# A nanobody against a Rieske domain protein

## The starting design and its footprint

The starting design is a nanobody that lies across several strands and loops of a Rieske domain-containing protein from Candidatus Marsarchaeota group 2.

Target sequence: MLTWVRLCSLRELEDGKPKGFNVRGRDLVALRVGSMVYVCDRWCTHEQGDMGMGWVEGTVITCPDHGSQFDLAKGGKNVLGPDGEPAGSVADLHVFDVRVEGAEVNVDI

Starting nanobody: EVQLVESGGGLVQTGDSLRLSCAASGSTLGIAAAAWFRQAPGKQRELVARVDKDGSTKYADFAKVRFTISRDTAKQTVYLQMSSLRPEDTAVYYCAVKIAGTSYWGQGTQVTVSS

A model of the two together, with the target as the first chain:
């Protein structure tokens, strides 16, 4: 069942700085890139590395543990697997629908 | 404003060693974590090595034996020692650091390894 939940105020998100949240017991990461906000699961699909500690370049976030990369603007698509394995080597990172309404960021969990 | 400047790249032959340096400036906050990435033509920028705040390191499989990441916190400088270089190591090497949770990237330094 999909329901919209308030995640945070937009000003809590610094551009390019991933921030962790727990909403309804689910660990999430939000990333603001310019005017867009992306929200994904916190734990890497490879071996649960903390994406809140990921290396960010644009909309691509790299897991700090083994270097899996996910493009949040492409629905969390795995664009590089762990240790340089090909794209698609692990499951895509789950990305949630987001609405920014005024100064509030809402997520469809 | 945080700036990272990589140096030490160049054209070398198979079997040579290189030491890359990355000097960070523009912040009074310390580097929490540092990493080197590399990008060969037509490929994604991939993690080579990282060093965390506590000094622990992690390497991609291709780098484990031949490369060593280190840092000098007093100089705000990150290093990558590369040994036994091979043509497949040819890439632009990028330094990345985390300061207060934000990732900062250098401009890249070219490493070219001829056979």
């Amino acid at each position: 069942m999909l329901t919209w939940v308030r995640l945070c105020s937009l000003r809590e998100l610094e551009d390019g700085k991933p921030k962790g949240f727990n909403v309804r017991g689910r660990d999430l990461v939000a990333l603001r890139v310019g005017s867009m906000v992306y929200v994904c699961d916190r734990w890497c699909t490879h071996e649960q590395g903390d994406m809140g500690m990921g290396w960010v370049e644009g909309t691509v976030i790299t897991c700090p543990d083994h270097g899996s990369q996910f493009d949040l603007a492409k629905g969390g698509k795995n664009v590089l697997g762990p240790d340089g394995e090909p794209a698609g080597s692990v499951a895509d990172l789950h990305v949630f629908d987001v609405r920014v309404e005024g100064a509030e960021v809402n997520v469809d969990i | 404003e945080v700036q990272l400047v990589e140096s030490g790249g160049g054209l070398v032959q198979t079997g040579d060693s290189l030491r890359l340096s990355c000097a960070a400036s523009g912040s009074t906050l310390g580097i929490a974590a540092a990493a080197w990435f590399r990008q060969a033509p037509g490929k994604q920028r991939e993690l080579v090595a990282r060093v965390d705040k506590d000094g622990s390191t992690k390497y991609a499989d291709f780098a484990k034996v031949r490369f060593t990441i280190s840092r000098d916190t007093a100089k705000q400088t990150v290093y990558l020692q590369m040994s036994s270089l091979r043509p497949e190591d040819t890439a632009v090497y990028y330094c990345a650091v985390k300061i207060a949770g934000t990732s900062y990237w250098g401009q890249g330094t070219q490493v070219t390894v001829s056979s």

Residues are numbered sequentially along each chain, not by an antibody scheme. Every structure and effect described here comes from computation, not experiment.

The binder's A33, A35, F37, A96, K98 and W105 surround the target's W55. CDR3 also reaches the target's K17 and V56, while CDR2 faces its loop from P64 to H66. In the framework, R45 forms a salt bridge with the target's E57. Each round mutates the current lead, the best design so far, and is compared with it.

## Around the target's W55

Round 1 introduces A33→V + A35→T, a pair predicted to be very harmful. Both CDR1 alanines rest against the target's W55, and the variant has no reliable binding pose. Branched side chains may crowd the indole ring, though neither mutation can be blamed individually.

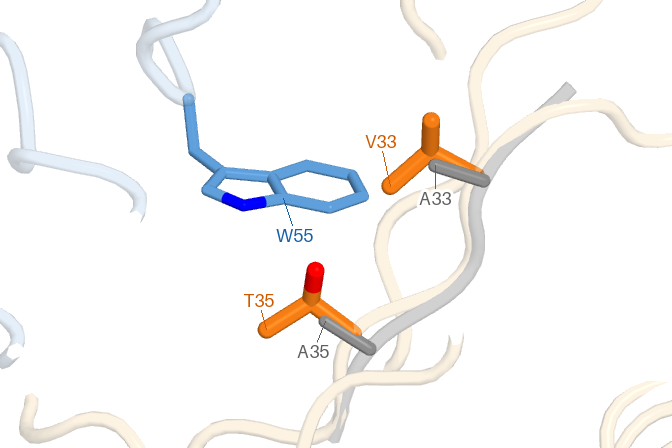
A33→V + A35→T overlaid on the earlier pose near W55, with old side chains gray, new ones orange and target residues blue. These views use one predicted model apiece and draw its polar contacts as dashes; the text goes by what most predictions agree on, which may be fewer bonds.

In round 2, V97→I is predicted to be harmless but brings no gain. Valine and isoleucine at this CDR3 position both only graze the target's W55, so the extra carbon apparently adds little. The starting design remains the lead.

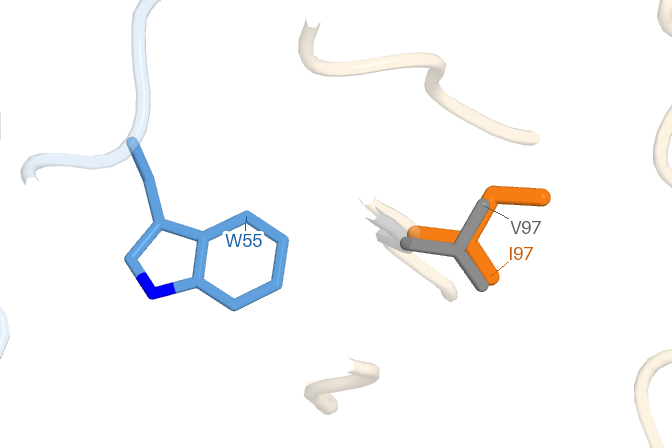
V97→I beside the target's W55.

## The D65 loop and the V56 strand

Round 3 makes R50→F in CDR2, and the calculation disfavors it. Arginine lies against the target's P64, hydrogen-bonds to its backbone and forms a salt bridge with D65. Phenylalanine can form neither polar interaction and merely brushes P64, which suggests that this acidic loop prefers a charged donor.

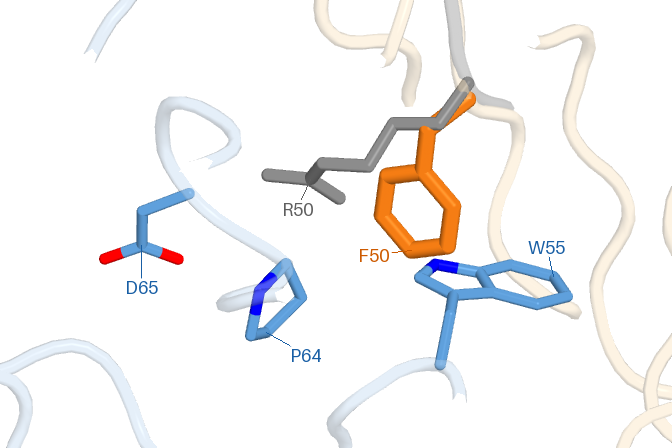
R50→F with the target's W55, P64 and D65.

With S103→T in CDR3, round 4 is expected to give a stronger binder. Like serine, threonine sits against the target's V56 and hydrogen-bonds to its backbone, although the binder's W105 loses its packing with W55. The contacts show no clear gain, but threonine's preference for extended backbone may steady this segment. The variant becomes the current lead.

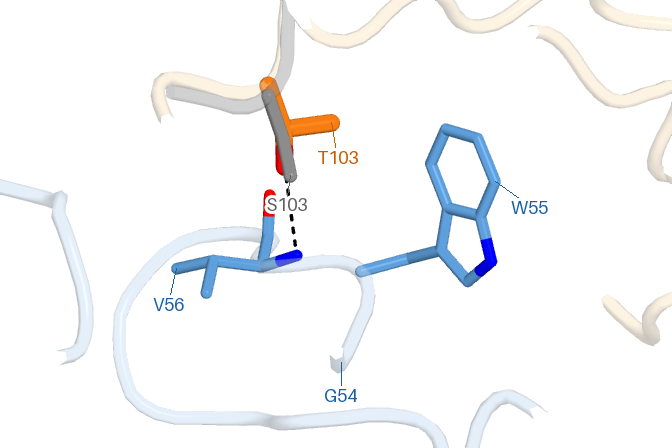
S103→T with the target's G54, W55 and V56.

Round 5 combines K58→Y in CDR2 with G101→R in CDR3, and is strongly disfavored by the calculation. The lysine lies along the target's D65 and H66, and the glycine passes lightly by K17 and P18. No dependable pose emerges. Either the loss of a positive charge near D65 or the addition of one near K17 could be responsible.

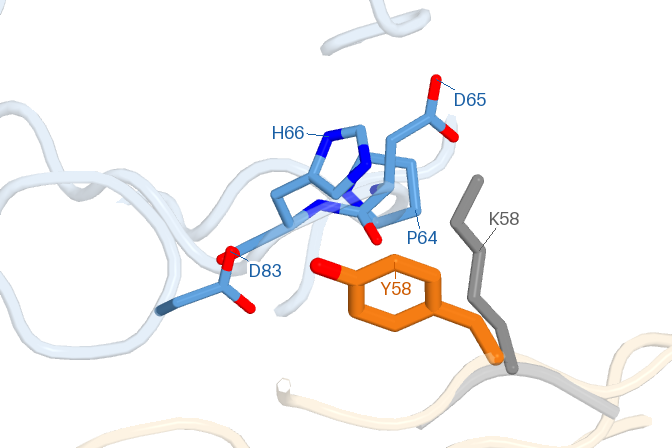
K58→Y overlaid on the earlier pose near the target's D65 and H66.

T103→L, in round 6, is expected to make a much weaker binder. Threonine supplies both packing and a hydrogen bond at the target's V56, whereas the leucine variant cannot be placed with confidence. Leucine is larger and lacks the hydroxyl shared by serine and threonine, and either difference may matter.

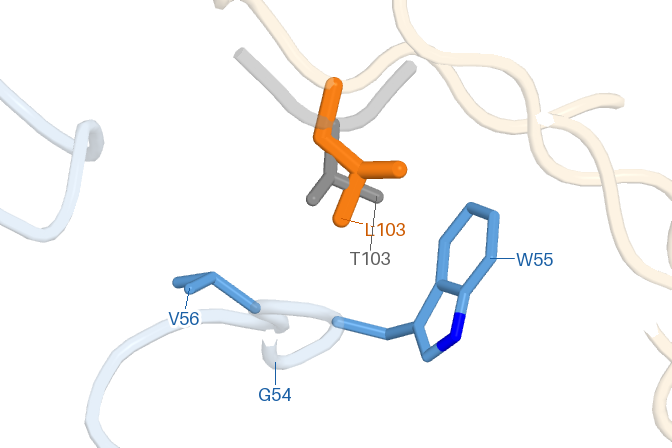
T103→L overlaid on the earlier pose near the target's W55 and V56.

## The W55 pocket and flanking loops

Round 7 tries A35→L, which is predicted to be very harmful. Alanine's methyl group already meets the target's W55, and with leucine no convincing complex forms. Hydrophobic bulk probably occupies space that the tryptophan needs, a reading consistent with round 1.

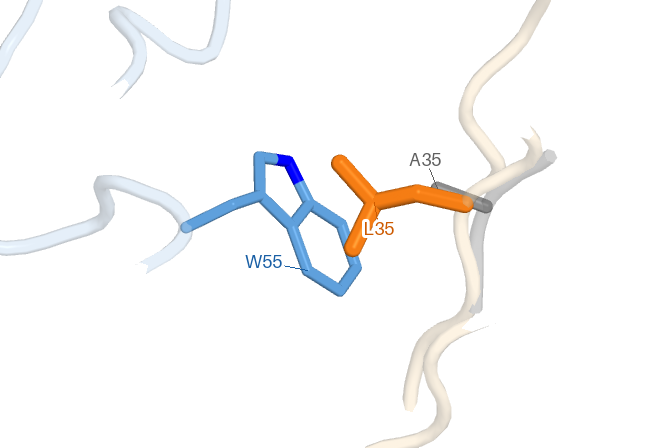
A35→L overlaid on the earlier pose near the target's W55.

The mutation in round 8 is K98→A, and the calculation strongly disfavors it. This CDR3 lysine lies against the target's W55 and hydrogen-bonds to the backbone of M53 and G54. Alanine removes both the long hydrocarbon stem and the amino tip, and the pose becomes uncertain.

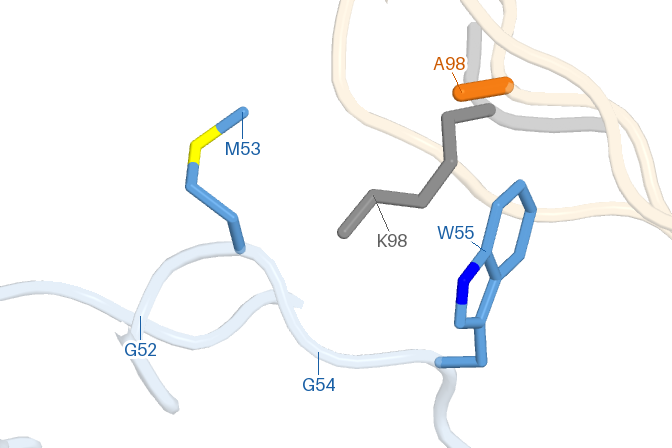
K98→A overlaid on the earlier pose near the target's M53, G54 and W55.

Round 9 pairs K58→W with G101→R, and a much weaker binder is expected. An aromatic ring again replaces the lysine beside the target's D65 and H66, and again no reliable pose results. Because round 5 also contains G101→R, neither round shows whether a ring alone is tolerated at 58.

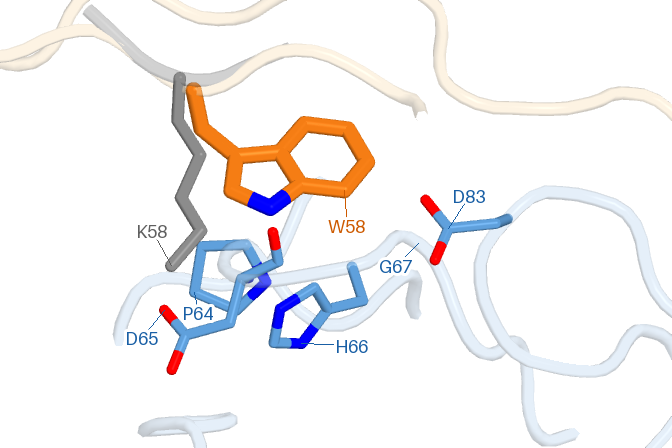
K58→W overlaid on the earlier pose near the target's D65 and H66.

In round 10, K98→L is predicted to be very harmful. Leucine offers a hydrophobic surface for the target's W55 but cannot donate side-chain hydrogen bonds to M53 or G54. The model finds no settled pose, suggesting that hydrocarbon alone cannot replace the lysine.

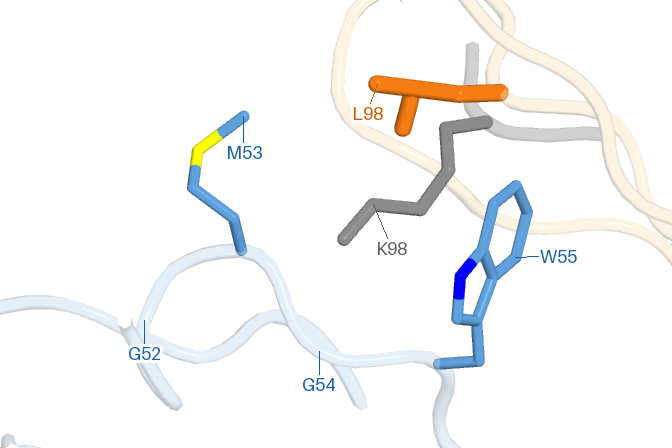
K98→L overlaid on the earlier pose near the target's M53, G54 and W55.

## The loop from E14 to K17

Round 11 brings T102→I in CDR3, which is favored by the calculation. Threonine only skims the target's K17, while isoleucine settles against both E14 and K17. These charged residues have nonpolar stems, and covering them plausibly explains the gain. I102 joins T103 in the current lead.

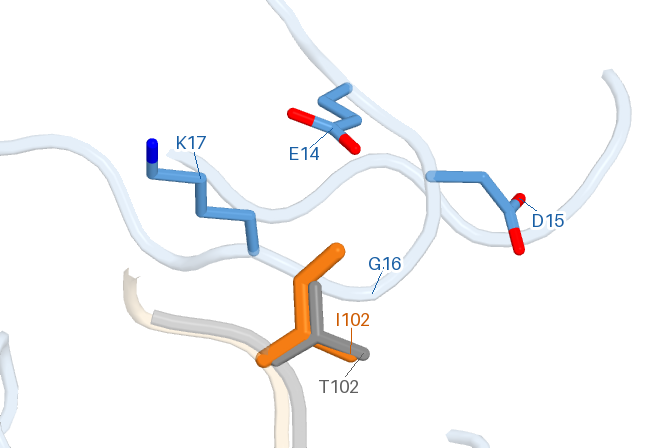
T102→I with the target's loop from E14 to K17.

## CDR2 and the rim of the site

K58→R, in round 12, is expected to give a far weaker binder. In the current lead the lysine makes only glancing contact with the target's D65, and the arginine variant has no trustworthy pose. The charge is unchanged, and the contacts do not explain so large an effect.

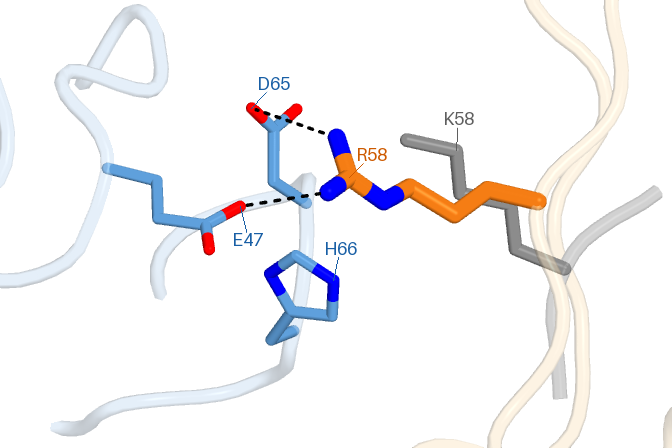
K58→R with the target's E47, D65 and H66.

Round 13 tests T28→S + K58→R, and the pair is predicted to be very harmful. Position 28 in CDR1 has no lasting target contact with either residue. The binder shifts, leaving R58 grazing the target's M53 instead of D65. In CDR3, K98 loses its hydrogen bond to the target's M53, I102 its packing with E14, and T103 its packing with V56.

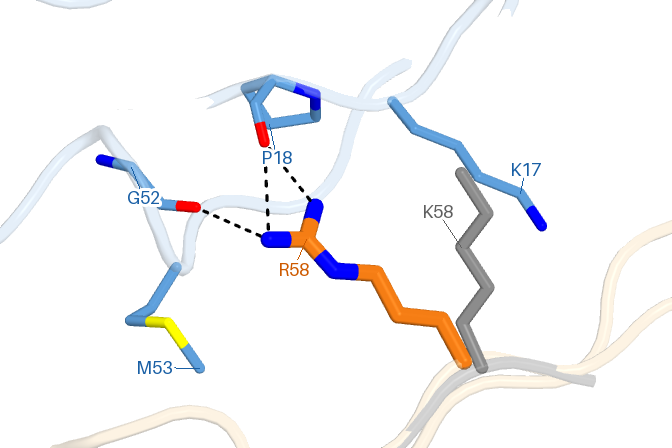
K58→R with the old binder overlaid on the new pose, near the target's K17, P18 and M53.

## The M53 to V56 segment and the D65 loop

Round 14 makes A34→R in CDR1, which the calculation disfavors. Both residues have only marginal contact with the target's W55. The binder's Q44 gains packing with the target's V79, but K98 loses its hydrogen bond to G54. Arginine may therefore act indirectly, by disturbing the neighboring binder structure.

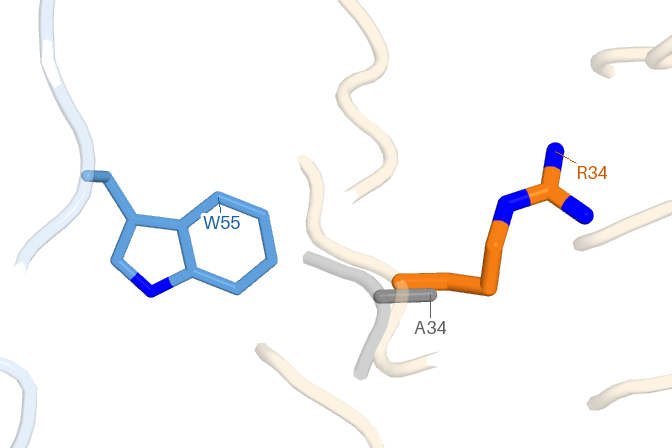
A34→R beside the target's W55.

Round 15 applies K98→L to the lead that now carries I102, and a much weaker binder is again expected. This time a pose is available: leucine keeps the packing with the target's W55 but loses the hydrogen bonds to M53 and G54. That supports the inference that lysine's polar tip matters.

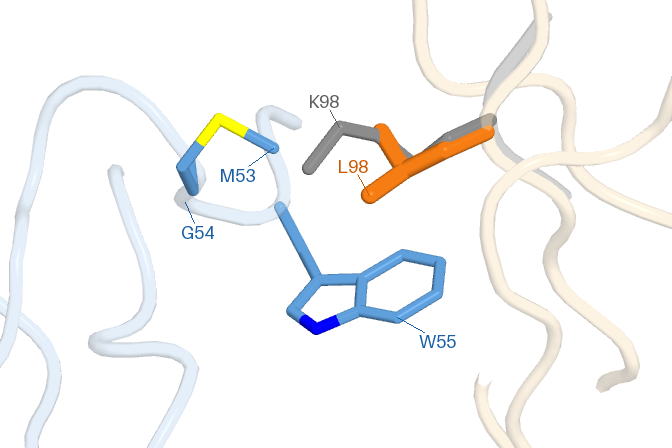
K98→L with the target's M53, G54 and W55.

In round 16, R50→E + T103→I is strongly disfavored by the calculation. Glutamate replaces the salt-bridge partner of the target's D65 with a like charge, and isoleucine removes the hydroxyl beside V56. No reliable pose remains. Rounds 3 and 6 make both mutations suspect, but their effects cannot be separated.

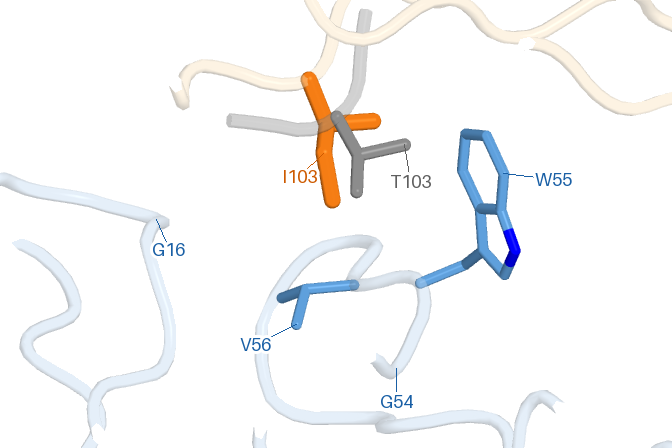
T103→I with the target's G54, W55 and V56.

## The H66 edge and the base of CDR3

Round 17 joins S56→N + K58→R in CDR2, and the pair is predicted to be helpful. Where lysine only grazes the target's D65, arginine lies against it and hydrogen-bonds to H66. The binder's T103 gains packing with W55, while R50 loses packing with P64 and K98 its bond to M53.

The binder's position 56 makes no persistent target contact as serine or asparagine, yet it alone distinguishes this variant from that of round 12. Asparagine may help position the arginine, although the contacts do not show how and S56→N is never tested alone. Both mutations enter the current lead.

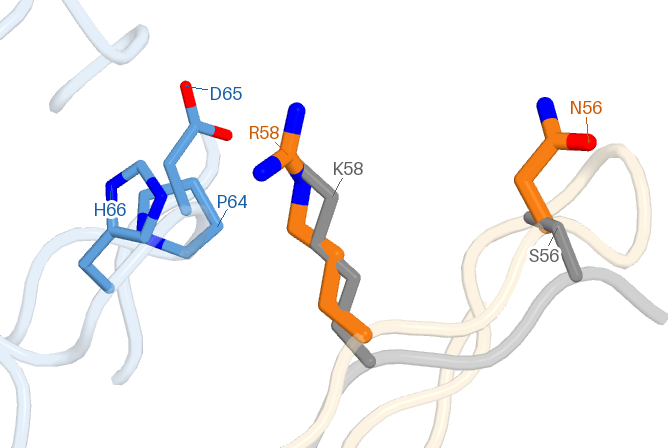
S56→N + K58→R with the target's P64, D65 and H66.

Round 18 makes R58→K + A96→Q, which is expected to yield a much weaker binder. It removes the arginine that engages the target's D65 and H66 and enlarges a CDR3 alanine that touches W55. The pose is no longer well defined. Earlier leads tolerate lysine at 58, so crowding by glutamine is the likelier cause, though unproven.

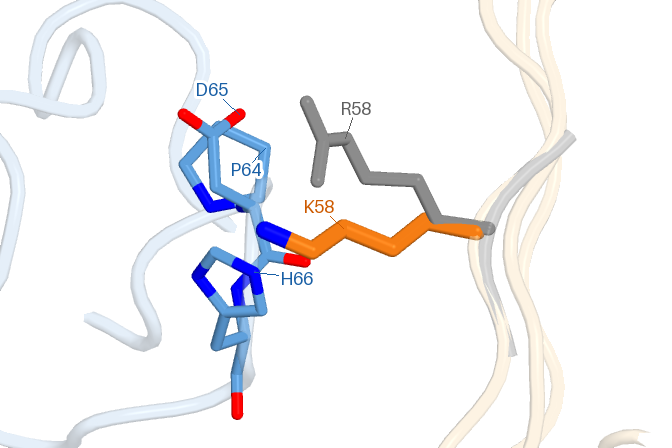
R58→K overlaid on the earlier pose near the target's D65 and H66.

A34→I + A96→P, in round 19, is predicted to be very harmful. Isoleucine still only brushes the target's W55, and proline packs against it as alanine does. The binder's K98 trades its hydrogen bond from G54 to M53, and R45 gains packing with E57, but T103 loses packing with W55 and W105 with V56. Proline may distort the strand entering CDR3, though isoleucine could also contribute.

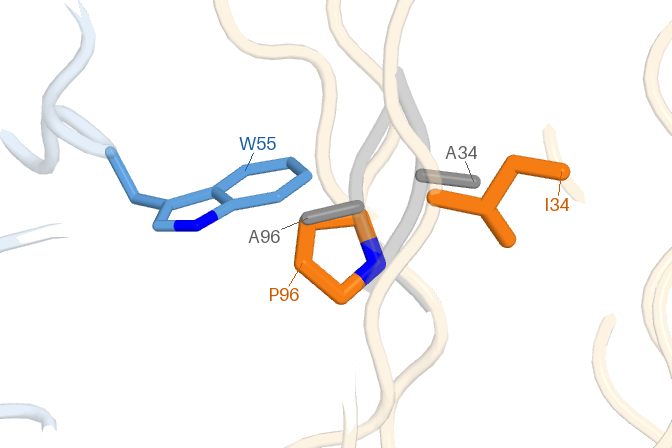
A34→I + A96→P beside the target's W55.

## The interface as a whole

The best design comes from round 17. It carries S56→N + K58→R + T102→I + S103→T, has a confidently modelled interface and is expected to be a much stronger binder than the starting design.

Final nanobody: EVQLVESGGGLVQTGDSLRLSCAASGSTLGIAAAAWFRQAPGKQRELVARVDKDGNTRYADFAKVRFTISRDTAKQTVYLQMSSLRPEDTAVYYCAVKIAGITYWGQGTQVTVSS

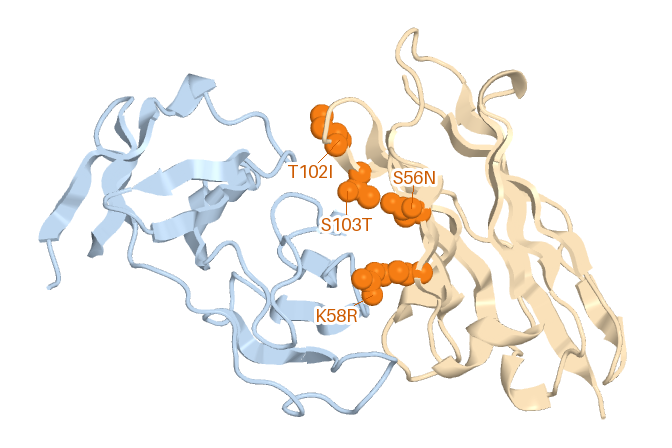
The final complex, with the target pale blue, the binder pale orange and side chains that differ from the start as orange spheres.

The predictions favor leaving room for the target's W55. Alanine at binder position 35 appears important, and the paired mutations suggest, less firmly, keeping 33 and 96 small as well. Lysine at 98 suits the site because it combines a stem for W55 with a donor for the adjacent backbone. The framework's F37, R45 and W105 contact the same strand throughout the leads, but are never mutated.

Around this center, the calculation favors threonine at binder position 103 against the target's V56, isoleucine at 102 against E14 and K17, and arginine at 50 for D65. Arginine at 58, facing the target's D65 and H66, is favored only together with asparagine at binder position 56. The changes to avoid, on these predictions, are added bulk at 35, arginine at 34, and nonpolar replacements for the hydrogen-bonding side chains at 50, 98 and 103.